Mutating a minibinder against an acyl carrier protein

The target was an acyl carrier protein from Streptosporangiaceae.

Target sequence: MLRERLAELVSKASGGDLAAADVLAADCSLPALGLNSLAYLRLIDMVETEFGCDVDLDGGYLDTLDGLAGHIAAHTGEDGDGEHSGGQRR

Starting binder sequence: SRAAVELFARSLPRVAGMLRRRAERSGDPRLLAVYRQVHAIAKRFARTGSADEVREHVRVSRKVRSPRLRQLLIGFGQDILRMMAQ

Predicted starting complex, target first:
């Protein structure tokens, strides 16, 4: 579910050059699929905007769909400092 | 090309927003200064469509300390310049 949404975001970030199904099926890194600099910047912006989490550009998790999904899941399951906090029931 | 101009015009304000959020979170005055320059470039490019503003974006991006962010910002500008030259 999160992986599927992220694959859609990668596809959108690529301007449609990468189909979401191909991103989901890939067993290689996003750069190896051909995600260029603009697409990466778009992807970072989309993730930070949609999930309200900060993406650490020096983190190794940006290179793969699963790494990014793991980062987002960990961030959205905890209190965030961003615009979209998950802890408001307290 | 018109497509490259439209792409840069739409994309750079969003890139600037990302830079602002990162500068505010980190408290890094150097990144905040880069944000301000990129924001100004985006405004001028919206009026002019000039490749000179894309070249200025590349120059300003070199000031970014994070190697990964610097590389992405420079690459974006260089890709736009390549597209405009075609």
């Amino acid at each position: 579910m999160l992986r599927e949404r992220l694959a859609e975001l990668v596809s959108k970030a690529s301007g449609g050059d990468l189909a979401a199904a191909d991103v989901l099926a890939a067993d290689c890194s996003l750069p190896a699929l051909g995600l260029n600099s603009l697409a990466y910047l778009r992807l970072i912006d989309m993730v930070e905007t949609e999930f309200g989490c900060d993406v650490d550009l020096d983190g190794g998790y940006l290179d793969t769909l699963d790494g990014l999904a793991g980062h987002i899941a960990a961030h959205t399951g905890e209190d965030g400092d961003g615009e979209h906090s998950g802890g408001q029931r307290r | 090309s018109r497509a490259a101009v439209e792409l840069f015009a739409r994309s750079l304000p969003r890139v600037a927003g990302m830079l602002r959020r990162r500068a505010e979170r980190s408290g890094d005055p150097r990144l905040l200064a880069v944000y301000r320059q990129v924001h100004a470039i985006a405004k001028r490019f919206a009026r002019t469509g000039s490749a000179d503003e894309v070249r200025e974006h590349v120059r300003v991006s070199r000031k970014v300390r994070s190697p990964r962010l610097r590389q992405l910002l420079i690459g974006f500008g260089q890709d736009i310049l390549r597209m405009m030259a075609q």

All structures and binding effects here came from computation, not from measurement.

1. The first variant put L7I into the starting design, which served as the initial reference. L7, in the binder's first helix, rested against target L38. Predicted binding was essentially unchanged, and the mutation was not kept. Isoleucine reached L38 too, and although some contacts shifted elsewhere, either aliphatic side chain seemed able to cover that leucine.

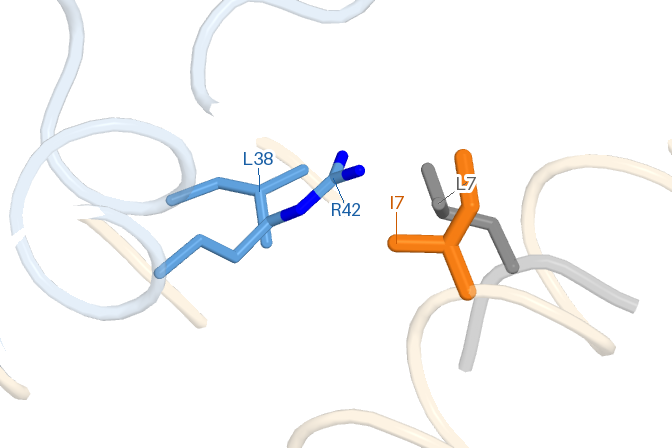
L7I is shown near target L38 and R42, with the old side chain in gray, the new one in orange and target residues in blue. Throughout, dashed lines are the polar contacts of just the one model drawn; only those that persist from model to model count as bonds in the text.

2. S26R replaced a helix 1 serine that had no consistent contact with the target. Predicted binding improved, and this variant became the reference. The arginine only grazed target D54 and V55. A positive charge near an acidic loop may have helped, but such faint contacts did not really explain the gain.

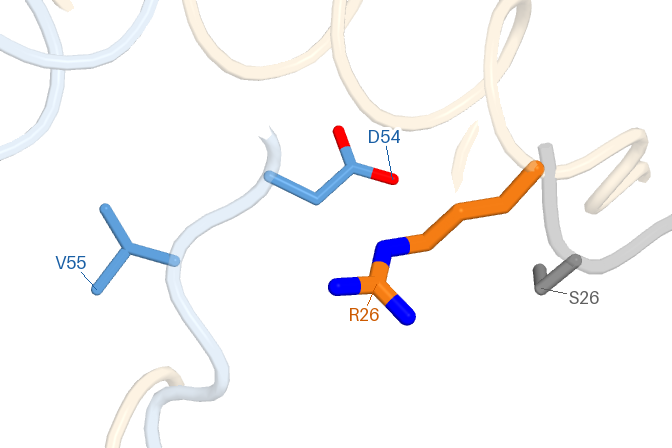
S26R is shown beside target D54 and V55.

3. L72Q changed a helix 4 leucine that lay against target S37, Y40 and L41. The mutation reduced predicted binding and was dropped. Glutamine kept those neighbors and added a hydrogen bond to S37, while binder R26 formed a salt bridge with target D54. The likely cost was placing a polar amide against the largely nonpolar Y40 and L41, which the new bonds did not repay.

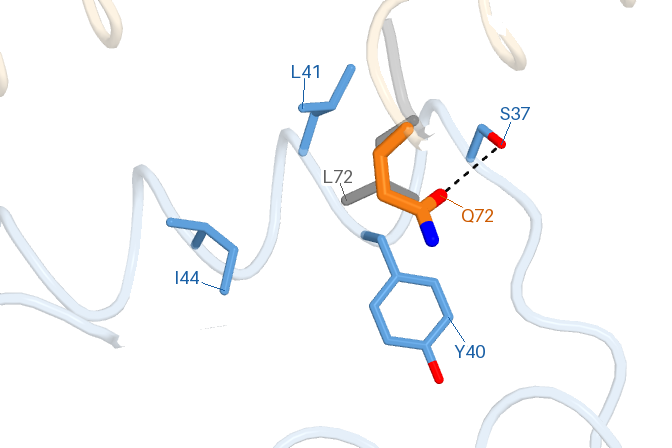
L72Q is shown with target S37, Y40, L41 and I44.

4. S66N altered a binder loop serine that hydrogen-bonded to target D58. With predicted binding about the same, the reference stood. Asparagine preserved the bond and also touched target L57, and binder R26 again paired with target D54. Either small polar residue appeared adequate here.

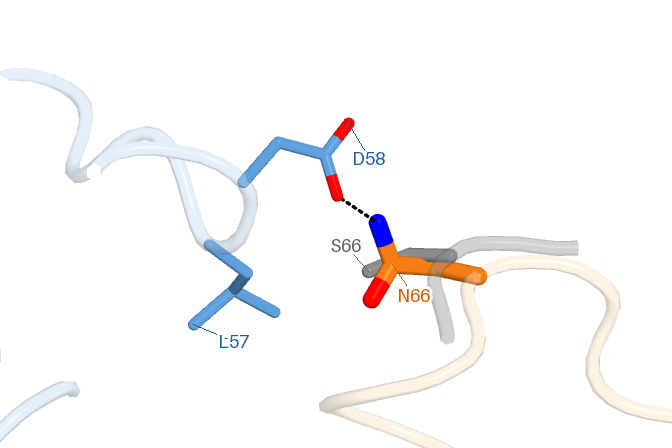
S66N is shown next to target L57 and D58.

5. F76I exchanged the helix 4 phenylalanine that covered target L38 and L41. Predicted binding was greatly reduced, so F76 stayed. Isoleucine touched target S37 and L38 but missed L41, and binder V15 and L73 lost L41 as well. Binder R14 also ended up near the like-charged target R42. The phenyl ring probably helped seat a whole cluster of hydrophobic side chains around L41, which a shorter, branched residue could not do.

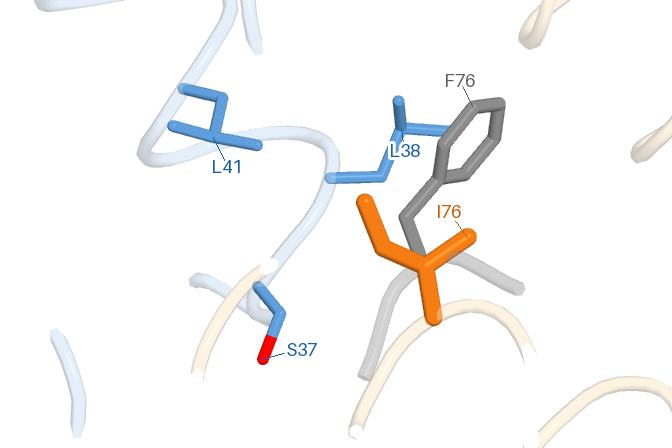
F76I is shown with target S37, L38 and L41.

6. R68K and Q71T came together in helix 4. R68 lay on target L57, formed a salt bridge with D63 and used its backbone to hydrogen-bond to D58, while Q71 just brushed target S37. The pair left predicted binding effectively unchanged and was not adopted. Lysine reproduced the arginine's interactions and also leaned on D58, whereas threonine had no lasting contact. This suggested that either cation could serve D63 and that position 71 contributed little.

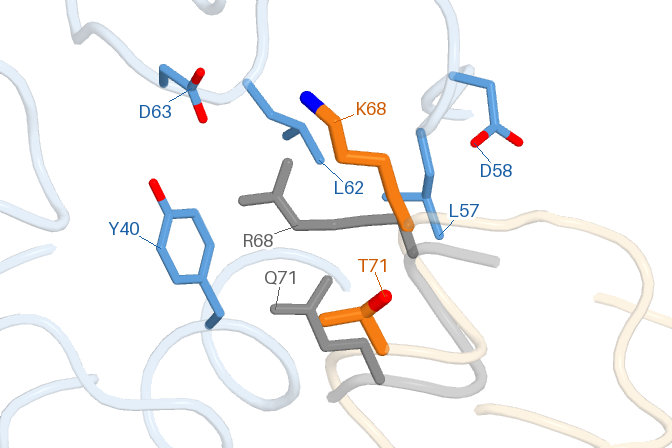
R68K and Q71T are shown with target Y40, L57, D58, L62 and D63.

7. L7P and L69F replaced the helix 1 leucine on target L38 and a helix 4 leucine on target L57. Predicted binding was reduced, and both were discarded. Proline lost hold of L38, phenylalanine touched target L41 as well as L57, and binder V15 came away from L41. Proline may have disturbed the helix, since it lacks a backbone NH, or the larger ring may have crowded the region around L41. The variant could not separate these effects.

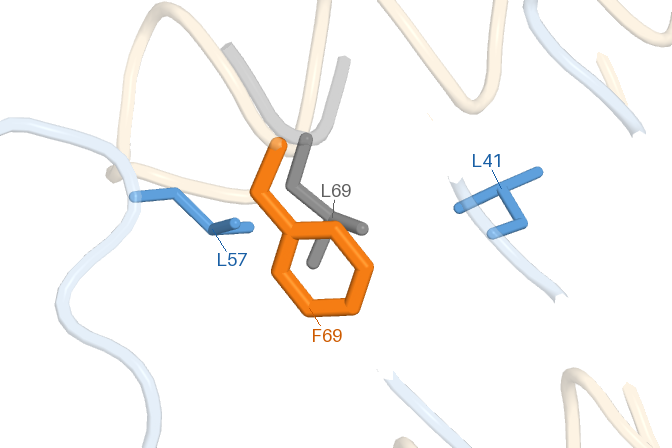
L69F is shown near target L41 and L57.

8. R22K and R26M both fell in helix 1. R22 formed a salt bridge with target E48, hydrogen-bonded to the V55 backbone and rested on L57, while R26 skimmed target D54 and V55. There was no appreciable change in predicted binding, and the reference was retained. Lysine kept the contacts of R22 and added a salt bridge to D54, methionine made only glancing contact with D54, and binder P67 met target D58. Lysine looked like a workable substitute, though opposing effects might have canceled.

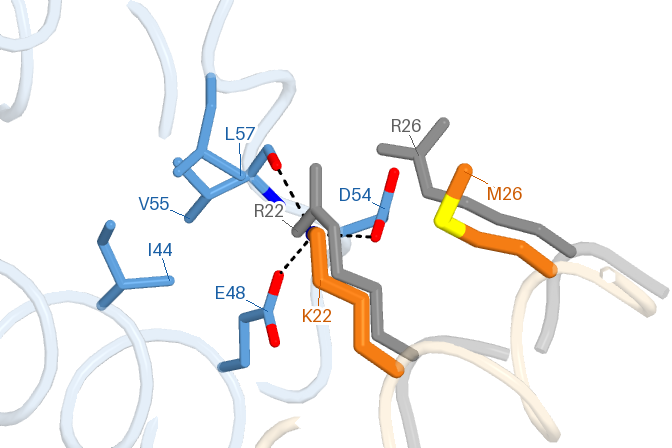
R22K and R26M are shown with target I44, E48, D54, V55 and L57.

9. S66W and L69W replaced the loop serine bonded to target D58 and the leucine on target L57. A large reduction in predicted binding ruled the pair out. W66 lost the hydrogen bond and hardly reached D58, while W69 contacted target I44 and L57. Binder L72 picked up L57 as binder R22 lost it. So much added bulk plausibly distorted the fit around the target loop, but neither tryptophan could be blamed individually.

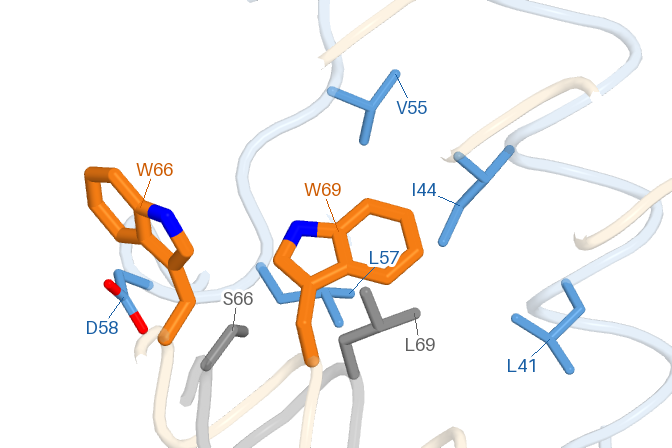
S66W and L69W are shown with target L41, I44, V55, L57 and D58.

10. R26F and L69S changed the arginine at the fringe of target D54 and V55 and the leucine on target L57. Predicted binding was sharply reduced, and neither mutation went forward. Phenylalanine found no stable partner, serine scarcely reached target L57 and D58, and binder L73 lost target L41. Removing hydrophobic cover from L57 seemed the likelier cause, because R26 had been only loosely engaged, although L69S was not tested alone.

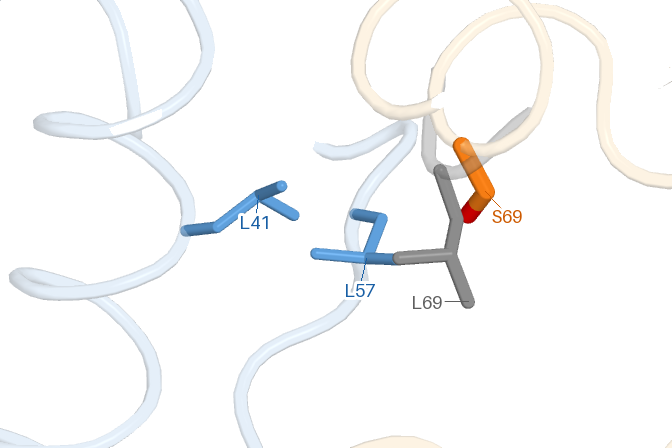
L69S is shown beside target L41 and L57.

11. F76W swapped the phenylalanine on target L38 and L41 for another aromatic residue. This strongly reduced predicted binding, and phenylalanine was retained. Tryptophan touched the same leucines, so the contacts did not account for the loss. Taken with F76I, the result suggested that this site depended on the size and shape of a phenyl ring as well as on hydrophobicity.

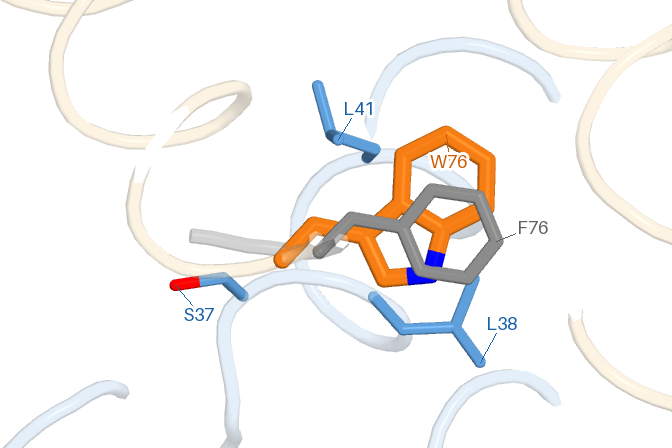
F76W is shown with target S37, L38 and L41.

12. R14K changed a helix 1 arginine that, in the reference, made only marginal contact with target D45. Predicted binding stayed about level, so R14 remained. Lysine was just as loosely engaged, and binder R26 gained a salt bridge to target D54. The choice of cation at position 14 apparently mattered little.

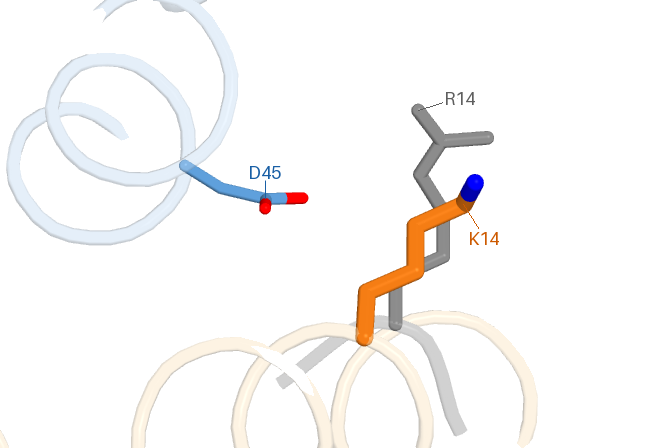
R14K is shown near target D45.

13. S11E and R22K were combined in helix 1. S11 sat against target L38, and R22 engaged target E48, L57 and the V55 backbone. Predicted binding was improved, making this the new reference. Glutamate stayed on L38 and formed a salt bridge with target R42. Lysine gave up L57 but kept the V55 bond and bridged to E48 and D54, and binder R26 also paired with D54. Better charge matching was the likely reason. The neutral result with R22K in variant 8 pointed toward S11E, but that variant also carried R26M, so neither mutation was isolated.

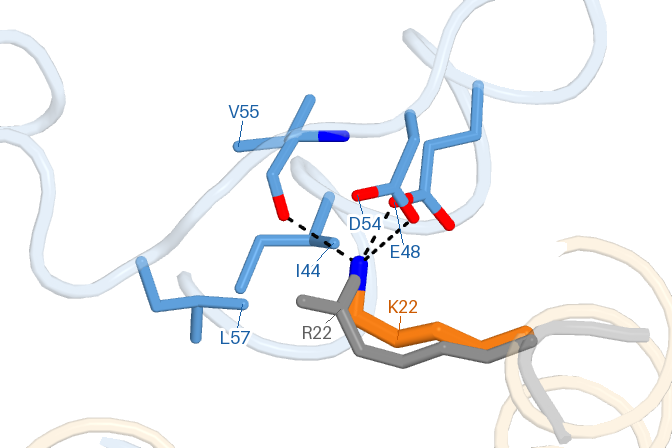
R22K is shown with target I44, E48, D54, V55 and L57.

14. S66N was tried on the updated reference, where the serine still hydrogen-bonded to target D58. Predicted binding was again more or less unchanged, and serine stayed. Asparagine maintained that bond, although the backbone of binder R68 lost its own bond to D58. As in variant 4, the residues seemed interchangeable.

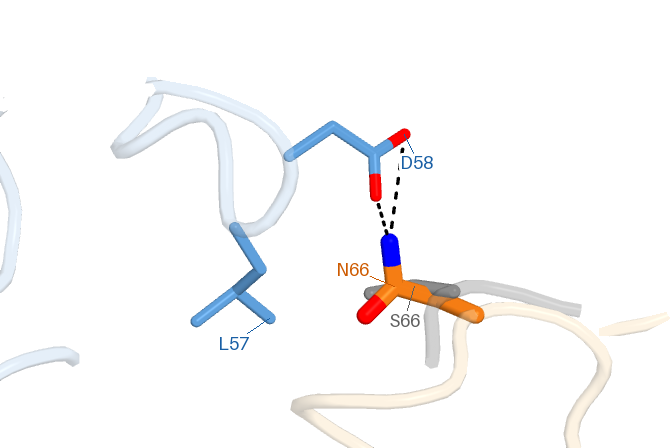
S66N is shown beside target L57 and D58.

15. S66N and L69R changed the serine bonded to target D58 and the leucine against target L57. Predicted binding was much reduced, and the variant was set aside. N66 kept the hydrogen bond, and R69 touched L57 and formed a salt bridge with D58. Among other shifts, binder R68 lost L57 and its backbone bond to D58. Since S66N alone had been neutral on this reference, the loss pointed to L69R. A charged group was probably a poor cover for L57, even with an acidic partner next door.

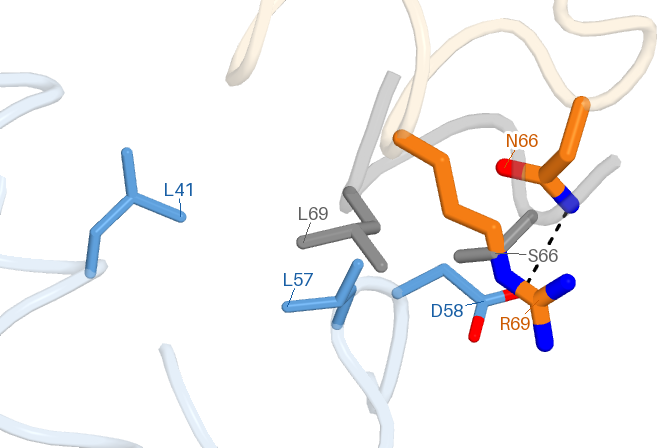
S66N and L69R are shown with target L41, L57 and D58.

16. K22N replaced the lysine that bridged to target E48 and D54 and hydrogen-bonded to the V55 backbone. The result was reduced predicted binding, so lysine was kept. Asparagine instead lay against target L57 and bonded to its backbone, while binder R26 lost D54. Binder R21 picked up E48 and binder R25 the V55 backbone, without making up the difference. Position 22 seemed to need the reach and charge that lysine and arginine share.

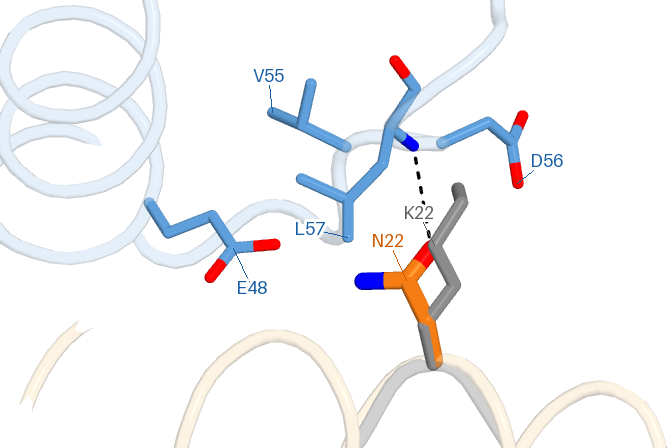
K22N is shown with target E48, V55, D56 and L57, with the old binder overlaid on the new pose.

17. R26S restored the original serine in place of an arginine that now lay against target D54, formed a salt bridge with it and hydrogen-bonded to the V55 backbone. Predicted binding was practically unchanged, and the reference kept R26. Serine made no persistent contact, but binder R25 gained a hydrogen bond to the backbone of target C53. Despite the gain in variant 2, the arginine appeared dispensable here, perhaps because binder K22 now also paired with D54.

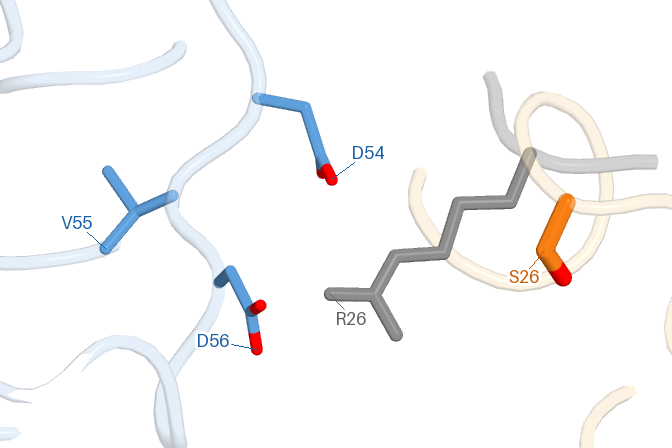
R26S is shown near target D54, V55 and D56.

The best design overall was variant 13, which carried S11E, R22K and S26R. Its predicted binding was greatly improved over the start, and its interface was modelled with confidence.

Final binder sequence: SRAAVELFARELPRVAGMLRRKAERRGDPRLLAVYRQVHAIAKRFARTGSADEVREHVRVSRKVRSPRLRQLLIGFGQDILRMMAQ

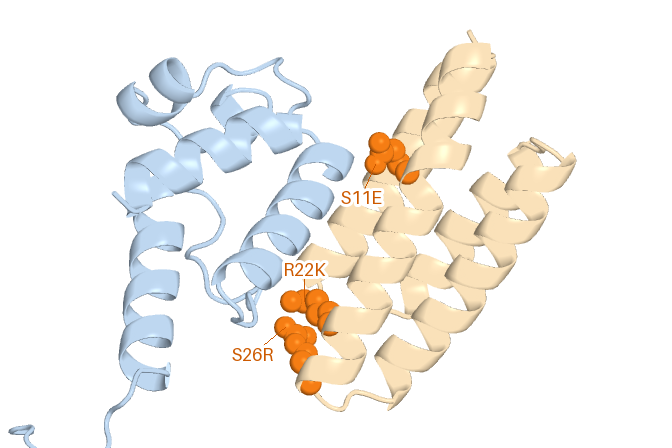
The final complex is shown with the target in pale blue, the binder in pale orange and the S11E, R22K and S26R side chains as orange spheres.

The predictions favored a closely fitted hydrophobic center on this target. Binder F76 covered target L38 and L41, binder L72 lay across target S37, Y40 and L41, and binder L69 covered target L57. Phenylalanine at 76 far outperformed both isoleucine and tryptophan, and leucine at 72 beat glutamine. Every variant that replaced L69, whether with an aromatic, small polar or charged residue, had reduced predicted binding, though each carried a second mutation. Position 7 accepted leucine or isoleucine against target L38. Binder V15, M18 and L73 also surrounded target L41 but were never varied.

Around that center, the predictions favored complementary charges: a long cation at binder position 22 facing target E48 and D54 and, less certainly, glutamate at 11 facing target R42. Arginine at 26 helped early but later looked optional. Serine or asparagine at 66 suited target D58, and arginine or lysine at 68 suited target D63. The changes to avoid were resizing the central hydrophobic residues, trading them for polar ones even when a hydrogen bond or salt bridge resulted, putting a short neutral residue at 22 and, possibly, placing proline in helix 1.